Engineer: The target is a tetratricopeptide repeat protein with this sequence: MKKILILTAFALGSLAAAQDTTTTTTSTDTTAAPAMMGPESMTPEENFAKAQEYATQADVAYPVPFYDRTLWKSAVDSAYYASAGATDNRDYMAYLGQLYTKTQWWINAFNVWSKMDDLTDAEKDWASLSAAKLAYIALNRGDTETARAYVNKGMEWKSTPSLAAISARLQ

The starting minibinder has 71 residues: MTLEDLIEAFKEYFENPEEREESELVKYYKEFKKEQDSDLTDEEIMELFMAMDFDDLEELFEQLKEYVESR

In silico complex, binder last:
Amino acid sequence: MKKILILTAFALGSLAAAQDTTTTTTSTDTTAAPAMMGPESMTPEENFAKAQEYATQADVAYPVPFYDRTLWKSAVDSAYYASAGATDNRDYMAYLGQLYTKTQWWINAFNVWSKMDDLTDAEKDWASLSAAKLAYIALNRGDTETARAYVNKGMEWKSTPSLAAISARLQ
Amino acid sequence: MTLEDLIEAFKEYFENPEEREESELVKYYKEFKKEQDSDLTDEEIMELFMAMDFDDLEELFEQLKEYVESR
Repeated sequence: MKKILILTAFALGSLAAAQDTTTTTTSTDTTAAPAMMGPESMTPEENFAKAQEYATQADVAYPVPFYDRTLWKSAVDSAYYASAGATDNRDYMAYLGQLYTKTQWWINAFNVWSKMDDLTDAEKDWASLSAAKLAYIALNRGDTETARAYVNKGMEWKSTPSLAAISARLQ
Repeated sequence: MTLEDLIEAFKEYFENPEEREESELVKYYKEFKKEQDSDLTDEEIMELFMAMDFDDLEELFEQLKEYVESR
């Protein structure tokens, strides 16, 4: 139960980039070569590298994420723009899902995992965790219909003790 | 259990967000909750834990830190 493969998966040699300095960016606004501005003006490869840098800095400086939400939000923002700029890159999307899970942005985590096919066993654990968390949050609010929907989706990925317990309770 | 053990348990939970009862954080939480109310079942404790959002977990960390330091 060591910390894990998340970081190993991140260190993909496939990051050898196809990016040149295009730079381009959001929709209609074209910005030149990648500058060290915000993530919306950087290439997907640059954003992915920055996300890993921010996450490493946050992890070393603040072992519990809620001590420095700014660094973790920067990591998530960079990971988001990497994935948004390279929508066919599964590794960027999986990394974004992992960061949403780690920062406990459960709705965003659930939505990312829901868009992906053929999740690995570790990704199924994270996806089912996001579903279980959202289901318990819905139960705490008295919203059993929403809780049931999250449980049903989580069970499709991987049955877990928490999902099974909620499913039995809601029967 | 030391404060360092508690910090590592939270770090491991955030890095490997497993929901299983085997995580060190869940084990510490169960111990803490059963001391407060020995009638809680493991299922009830897990339900309380899983319903926590990020702010609740930050508050839990402070509660567990105080608990560990008072023993």

Where does it sit?

Analyst: Binder helices 1 and 4 meet the target loop around V64 and F66, with salt bridges to nearby R69. Helix 3 lies against target Y136, and the loop after helix 1 reaches target D125, W126 and L129. Every structure and every verdict on binding here is predicted, not measured.

Engineer: What do the binder mutations E43M and F54Y do?

Analyst: The modelled interface deteriorates. Binder E43 only grazes target A165, whereas F54 nestles among target P65, F66, R69 and Q104. An added hydroxyl may fit poorly there, but the variant has no reliable pose to confirm it. The starting design remains the current lead.

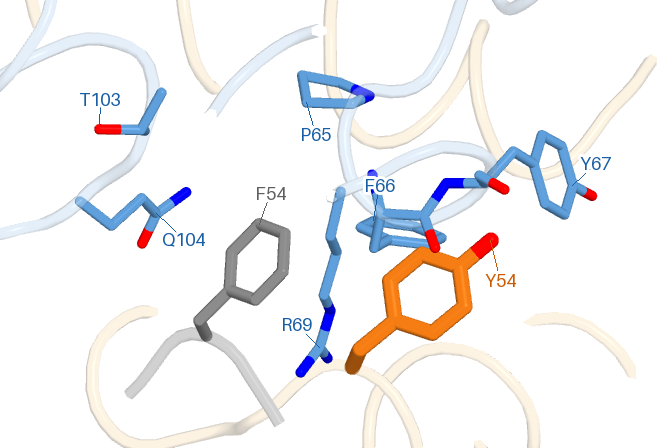
F54Y overlaid on the earlier pose near target F66, R69 and Q104, with the old side chain gray, the new one orange and target residues blue. Here and below, any dashes link polar atoms that lie close in one sampled model; the text goes by what most predictions agree on, which may be fewer bonds.

Engineer: How about K11D with F14R?

Analyst: That pair is predicted to be damaging. Binder K11 rests on target P63, and F14 on target V64, P65, F66 and Q104. The variant cannot be placed with confidence; charged arginine plausibly suits this largely nonpolar patch less than phenylalanine does.

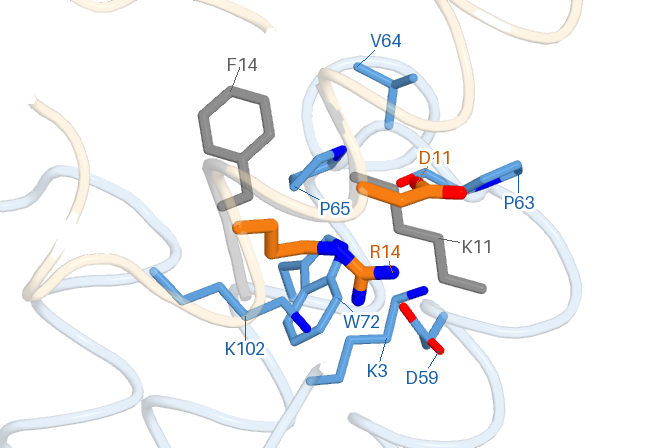
F14R and K11D overlaid on the earlier pose, beside target P63, V64 and P65.

Engineer: And F10Y, E18W and E47I?

Analyst: They are predicted to be deleterious. Binder F10 contacts target V64 and F66, E18 skims target L129, and E47 lies on target Y136 while pairing with R169. Isoleucine cannot keep that salt bridge, which may matter, though the new pose is uncertain.

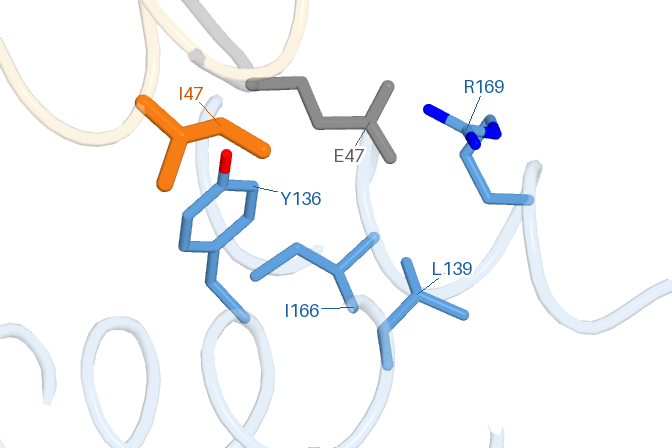
E47I with target Y136, L139, I166 and R169.

Engineer: What comes of Y13M, E15K and L57F?

Analyst: The modelled interface worsens. Binder Y13 hydrogen-bonds to target K133, E15 sits near target D59 and pairs with K102, and L57 brushes target F66 and Q104. No dependable pose emerges, but methionine lacks the hydroxyl and lysine could repel target K102.

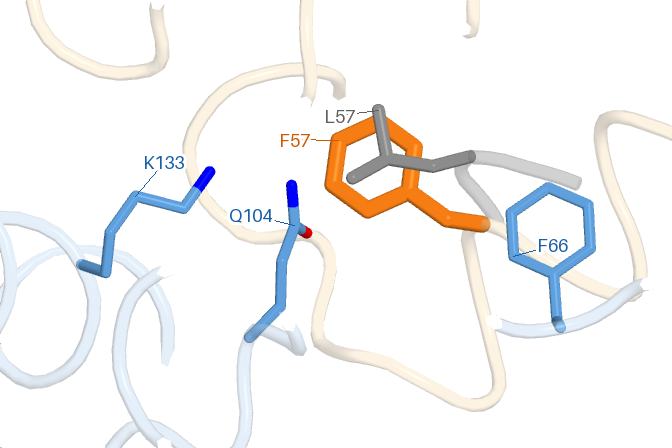
L57F with target F66, Q104 and K133.

Engineer: What about K11V and E19R?

Analyst: This variant is predicted to be damaging. Binder K11 leans on target P63, while E19 has only glancing contact with target L129, T160 and S162. With the new placement unresolved, these contacts offer no clear cause.

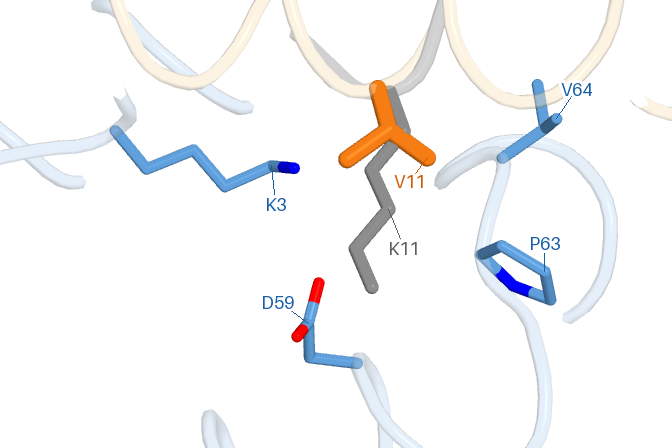
K11V overlaid on the earlier pose, near target D59, P63 and V64.

Engineer: And R20Y with A51M?

Analyst: The modelled interface improves, and this becomes the current lead. Binder R20 pairs with target D125 but also lies near the positive K158. Tyrosine trades both for packing on target L129 and a hydrogen bond to S162. Binder M51 meets target Y136 and N140 as alanine does, perhaps filling the space better. Either mutation could be responsible. Nearby, binder E21 gains contact with target P161, while P17 leaves target T101 and W126.

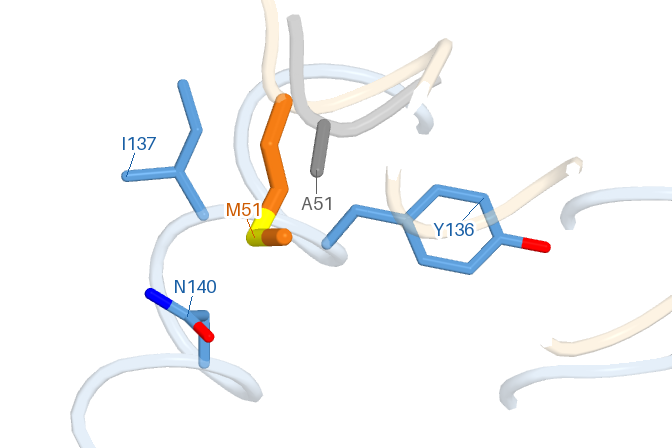
A51M with target Y136, I137 and N140.

Engineer: From that lead, what do Y13N, M51R and E62R do?

Analyst: They are predicted to be strongly deleterious. Binder Y13 hydrogen-bonds to target Q104 and K133, M51 lies against target Y136 and N140, and E62 hardly reaches target Y67. Asparagine may be too short and arginine too polar, although there is no trustworthy pose to check.

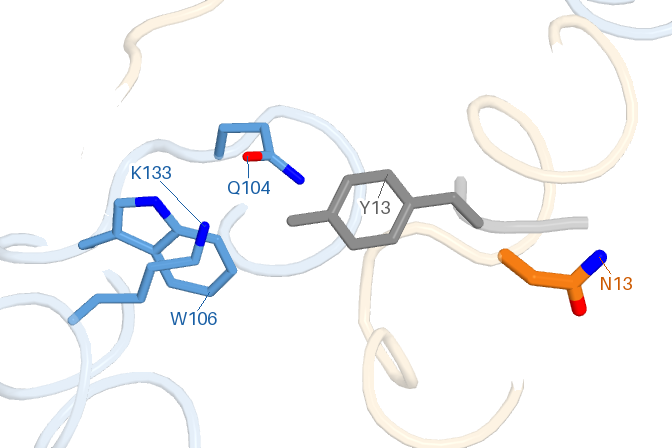
Y13N overlaid on the earlier pose, beside target Q104, W106 and K133.

Engineer: How do E15N, L48I and L57F fare?

Analyst: They are predicted to be highly advantageous, and all join the current lead. Binder E15 puts a negative charge beside target D59, whereas neutral N15 hydrogen-bonds to target D59 and K102. Exchanging repulsion for hydrogen bonds is the likeliest explanation, though it isn't isolated. Binder position 48 makes no lasting contact either way, and F57 touches target Q104 more lightly than leucine does. Binder P17 also settles against target D125 and W126.

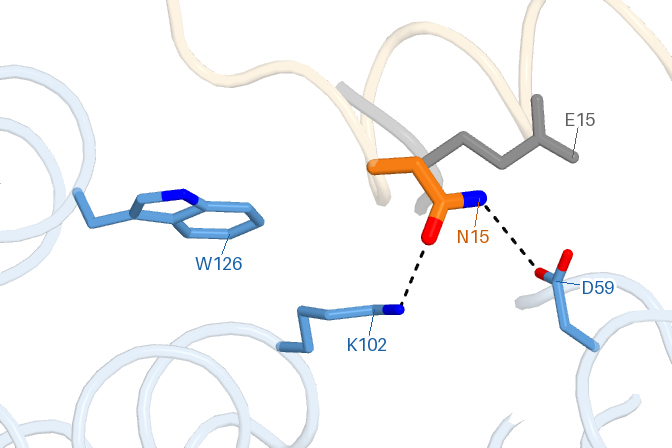
E15N with target D59, K102 and W126.

Engineer: What about E12Q, M46F and Q63E?

Analyst: The modelled interface deteriorates sharply. Binder F46 packs against target Y136, which methionine only grazes, and positions 12 and 63 have no stable contact before or after. However, the pose shifts: binder N15 loses its bond to target D59, and P17 leaves target D125 and L129. The mutated residues' contacts don't explain that shift.

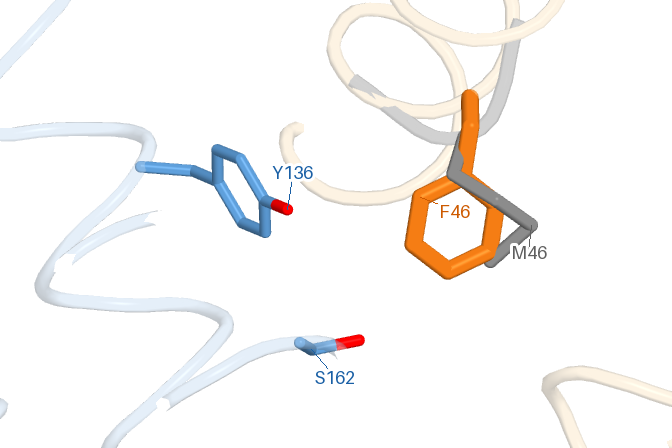
M46F with target Y136 and S162.

Engineer: And F14L with D53N?

Analyst: The pair is predicted to be very damaging. Binder position 14 moves from target V64 to P65 and Q104. Position 53 loses its faint contact with target Q104, and binder M52 its backbone hydrogen bond there. Leucine may replace the ring poorly, but D53N could also contribute.

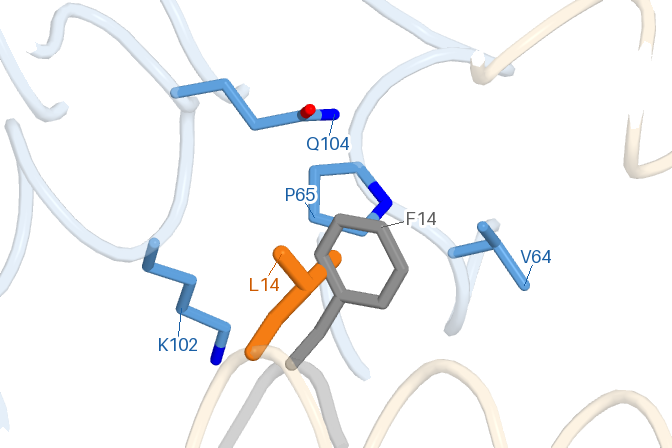
F14L with target V64, P65, K102 and Q104.

Engineer: What happens with E24N, S38P and M46F?

Analyst: This combination is predicted to be beneficial and becomes the current lead. Binder F46 again turns a marginal contact with target Y136 into packing, while positions 24 and 38 stay without steady partners. Binder F54 gains target W72 and F61 gains target P63, though backbone bonds to target Q104 disappear. Since M46F appears in variants with opposite outcomes, its companions evidently matter.

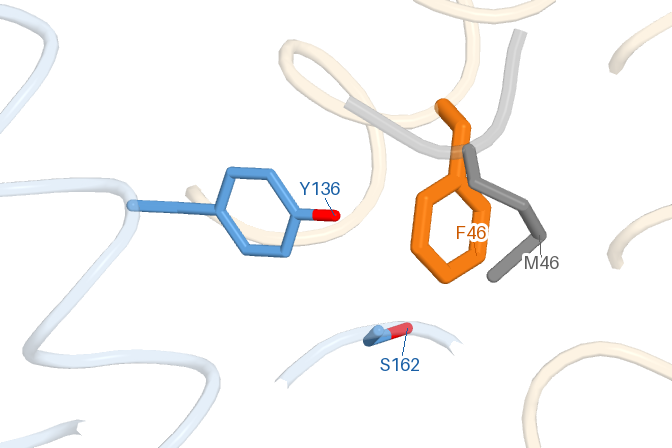
M46F beside target Y136 and S162.

Engineer: On that background, how about F10Y, E18Q and F54Y?

Analyst: The modelled interface gets much worse. Binder position 10 loses target V64 and F66. Where F54 contacts target F66, R69, W72, T103 and Q104, tyrosine keeps only Q104. E18Q removes a like charge near target D125, but the backbone bond to target K158 goes too. The lost packing suggests that the aromatic sites accommodate hydroxyls poorly.

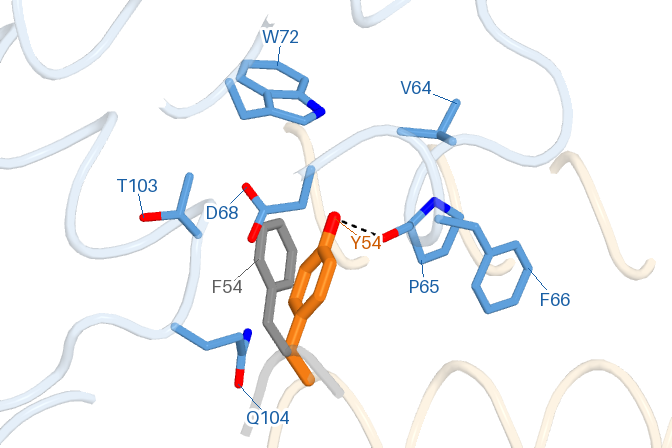
F54Y with target F66, W72, T103 and Q104.

Engineer: And P17I, M51W and F57V?

Analyst: They are predicted to be severely deleterious. In the lead, binder P17 rests on target D125 and W126, M51 on target Y136, I137 and N140, and F57 on target F66 and Q104. The variant has no convincing pose. Losing proline's rigidity, crowding position 51 or shrinking position 57 could each contribute.

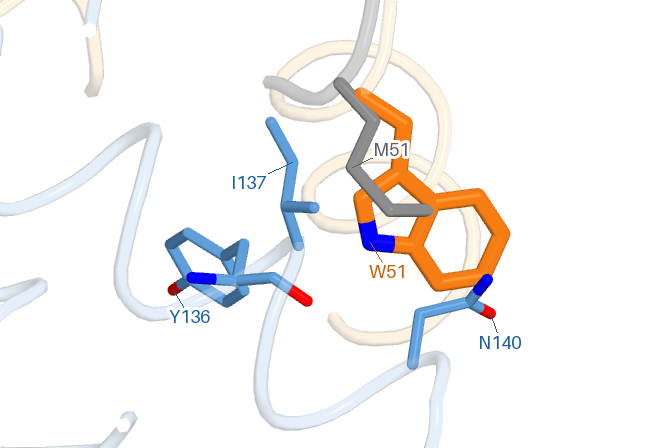
M51W overlaid on the earlier pose, against target Y136, I137 and N140.

Engineer: What do P17M and F57N do?

Analyst: The modelled interface deteriorates greatly. Methionine may loosen the binder loop facing target D125 and W126, and asparagine offers target F66 no aromatic surface. Both are inferences from the old contacts, since the new arrangement is uncertain.

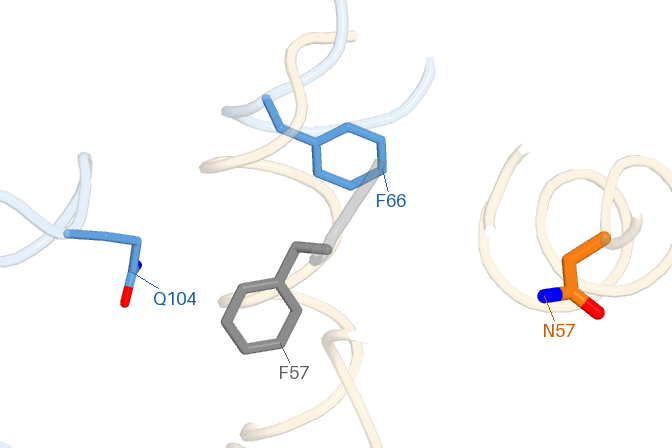
F57N overlaid on the earlier pose, near target F66 and Q104.

Engineer: How about E58N with F61V?

Analyst: That is predicted to be highly damaging. Binder N58 still touches target F66 but lacks glutamate's salt bridge to R69, and V61 loses the ring's contact with target P63. Binder M51 and F54 also lose target I137 and W72, respectively. Both charge pairing and side-chain reach may count here.

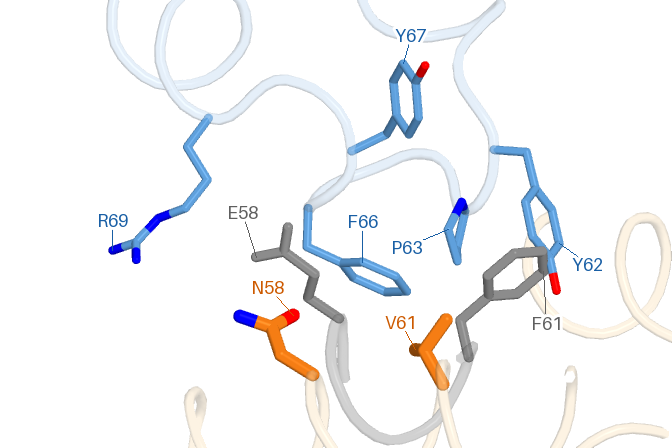
F61V and E58N with target P63, F66 and R69.

Engineer: And Y13F, F54N and E62K?

Analyst: The modelled interface deteriorates. Without its hydroxyl, binder position 13 loses the bond to target K133 and merely brushes L129. Binder N54 retains only target Q104, and position 62 loses its slight contact with target Y67. The pose shifts, and binder D55 no longer pairs with target R69. The missing ring and hydroxyl are plausible causes.

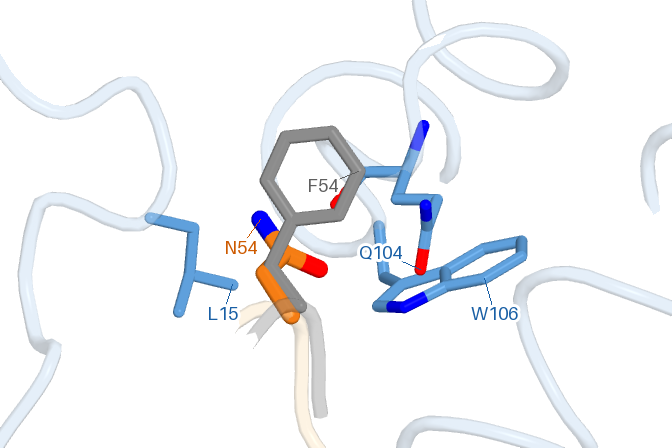
F54N with the old binder overlaid on the new pose, near target L15, Q104 and W106.

Engineer: What about N15E, P17F and M52S?

Analyst: They are predicted to be strongly deleterious. Binder N15 bonds to target D59 and K102, P17 sits against target D125 and W126, and M52 skims target Q104 and W106. No reliable pose results, but glutamate may restore the repulsion with target D59, and phenylalanine may distort the loop.

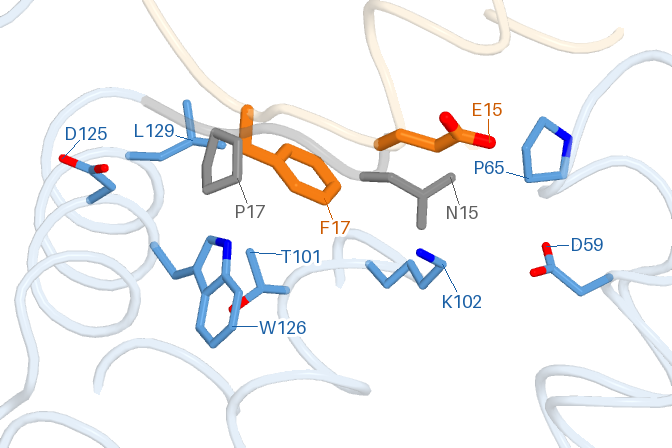
P17F and N15E with target D59, K102, D125 and W126.

Engineer: Which design is best overall?

Analyst: The lead carrying E15N, R20Y, E24N, S38P, M46F, L48I, A51M and L57F. Its modelled interface is confident and far better than the starting one. Its sequence is: MTLEDLIEAFKEYFNNPEEYEESNLVKYYKEFKKEQDPDLTDEEIFEIFMMMDFDDFEELFEQLKEYVESR

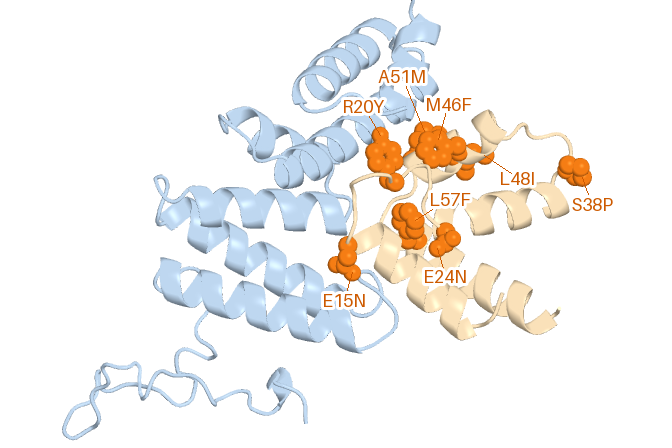
The whole final complex, with the target pale blue, the binder pale orange and side chains that differ from the start as orange spheres.

Engineer: So what does this target want from a binder?

Analyst: The predictions favor phenylalanines at binder positions 10, 14, 54 and 57 around target F66, with binder F61 on target P63. Against target Y136, they favor the nonpolar binder residues F46, M50 and M51. In the binder loop, they favor P17 against target W126 and Y20 against target L129 and T160.

Around that packing, they favor matched polar partners: acidic binder D55 and E58 for target R69, binder E47 for target R169, binder Y13 for target K133, and a neutral amide at binder position 15 for target D59 and K102.

They disfavor variants that add hydroxyls at binder positions 10 or 54, swap interface rings for small or charged groups, put a charge at 15, replace P17, place arginine or tryptophan at 51, or remove the acids at 47 or 58. Every variant combines mutations, so each single-position preference remains an inference.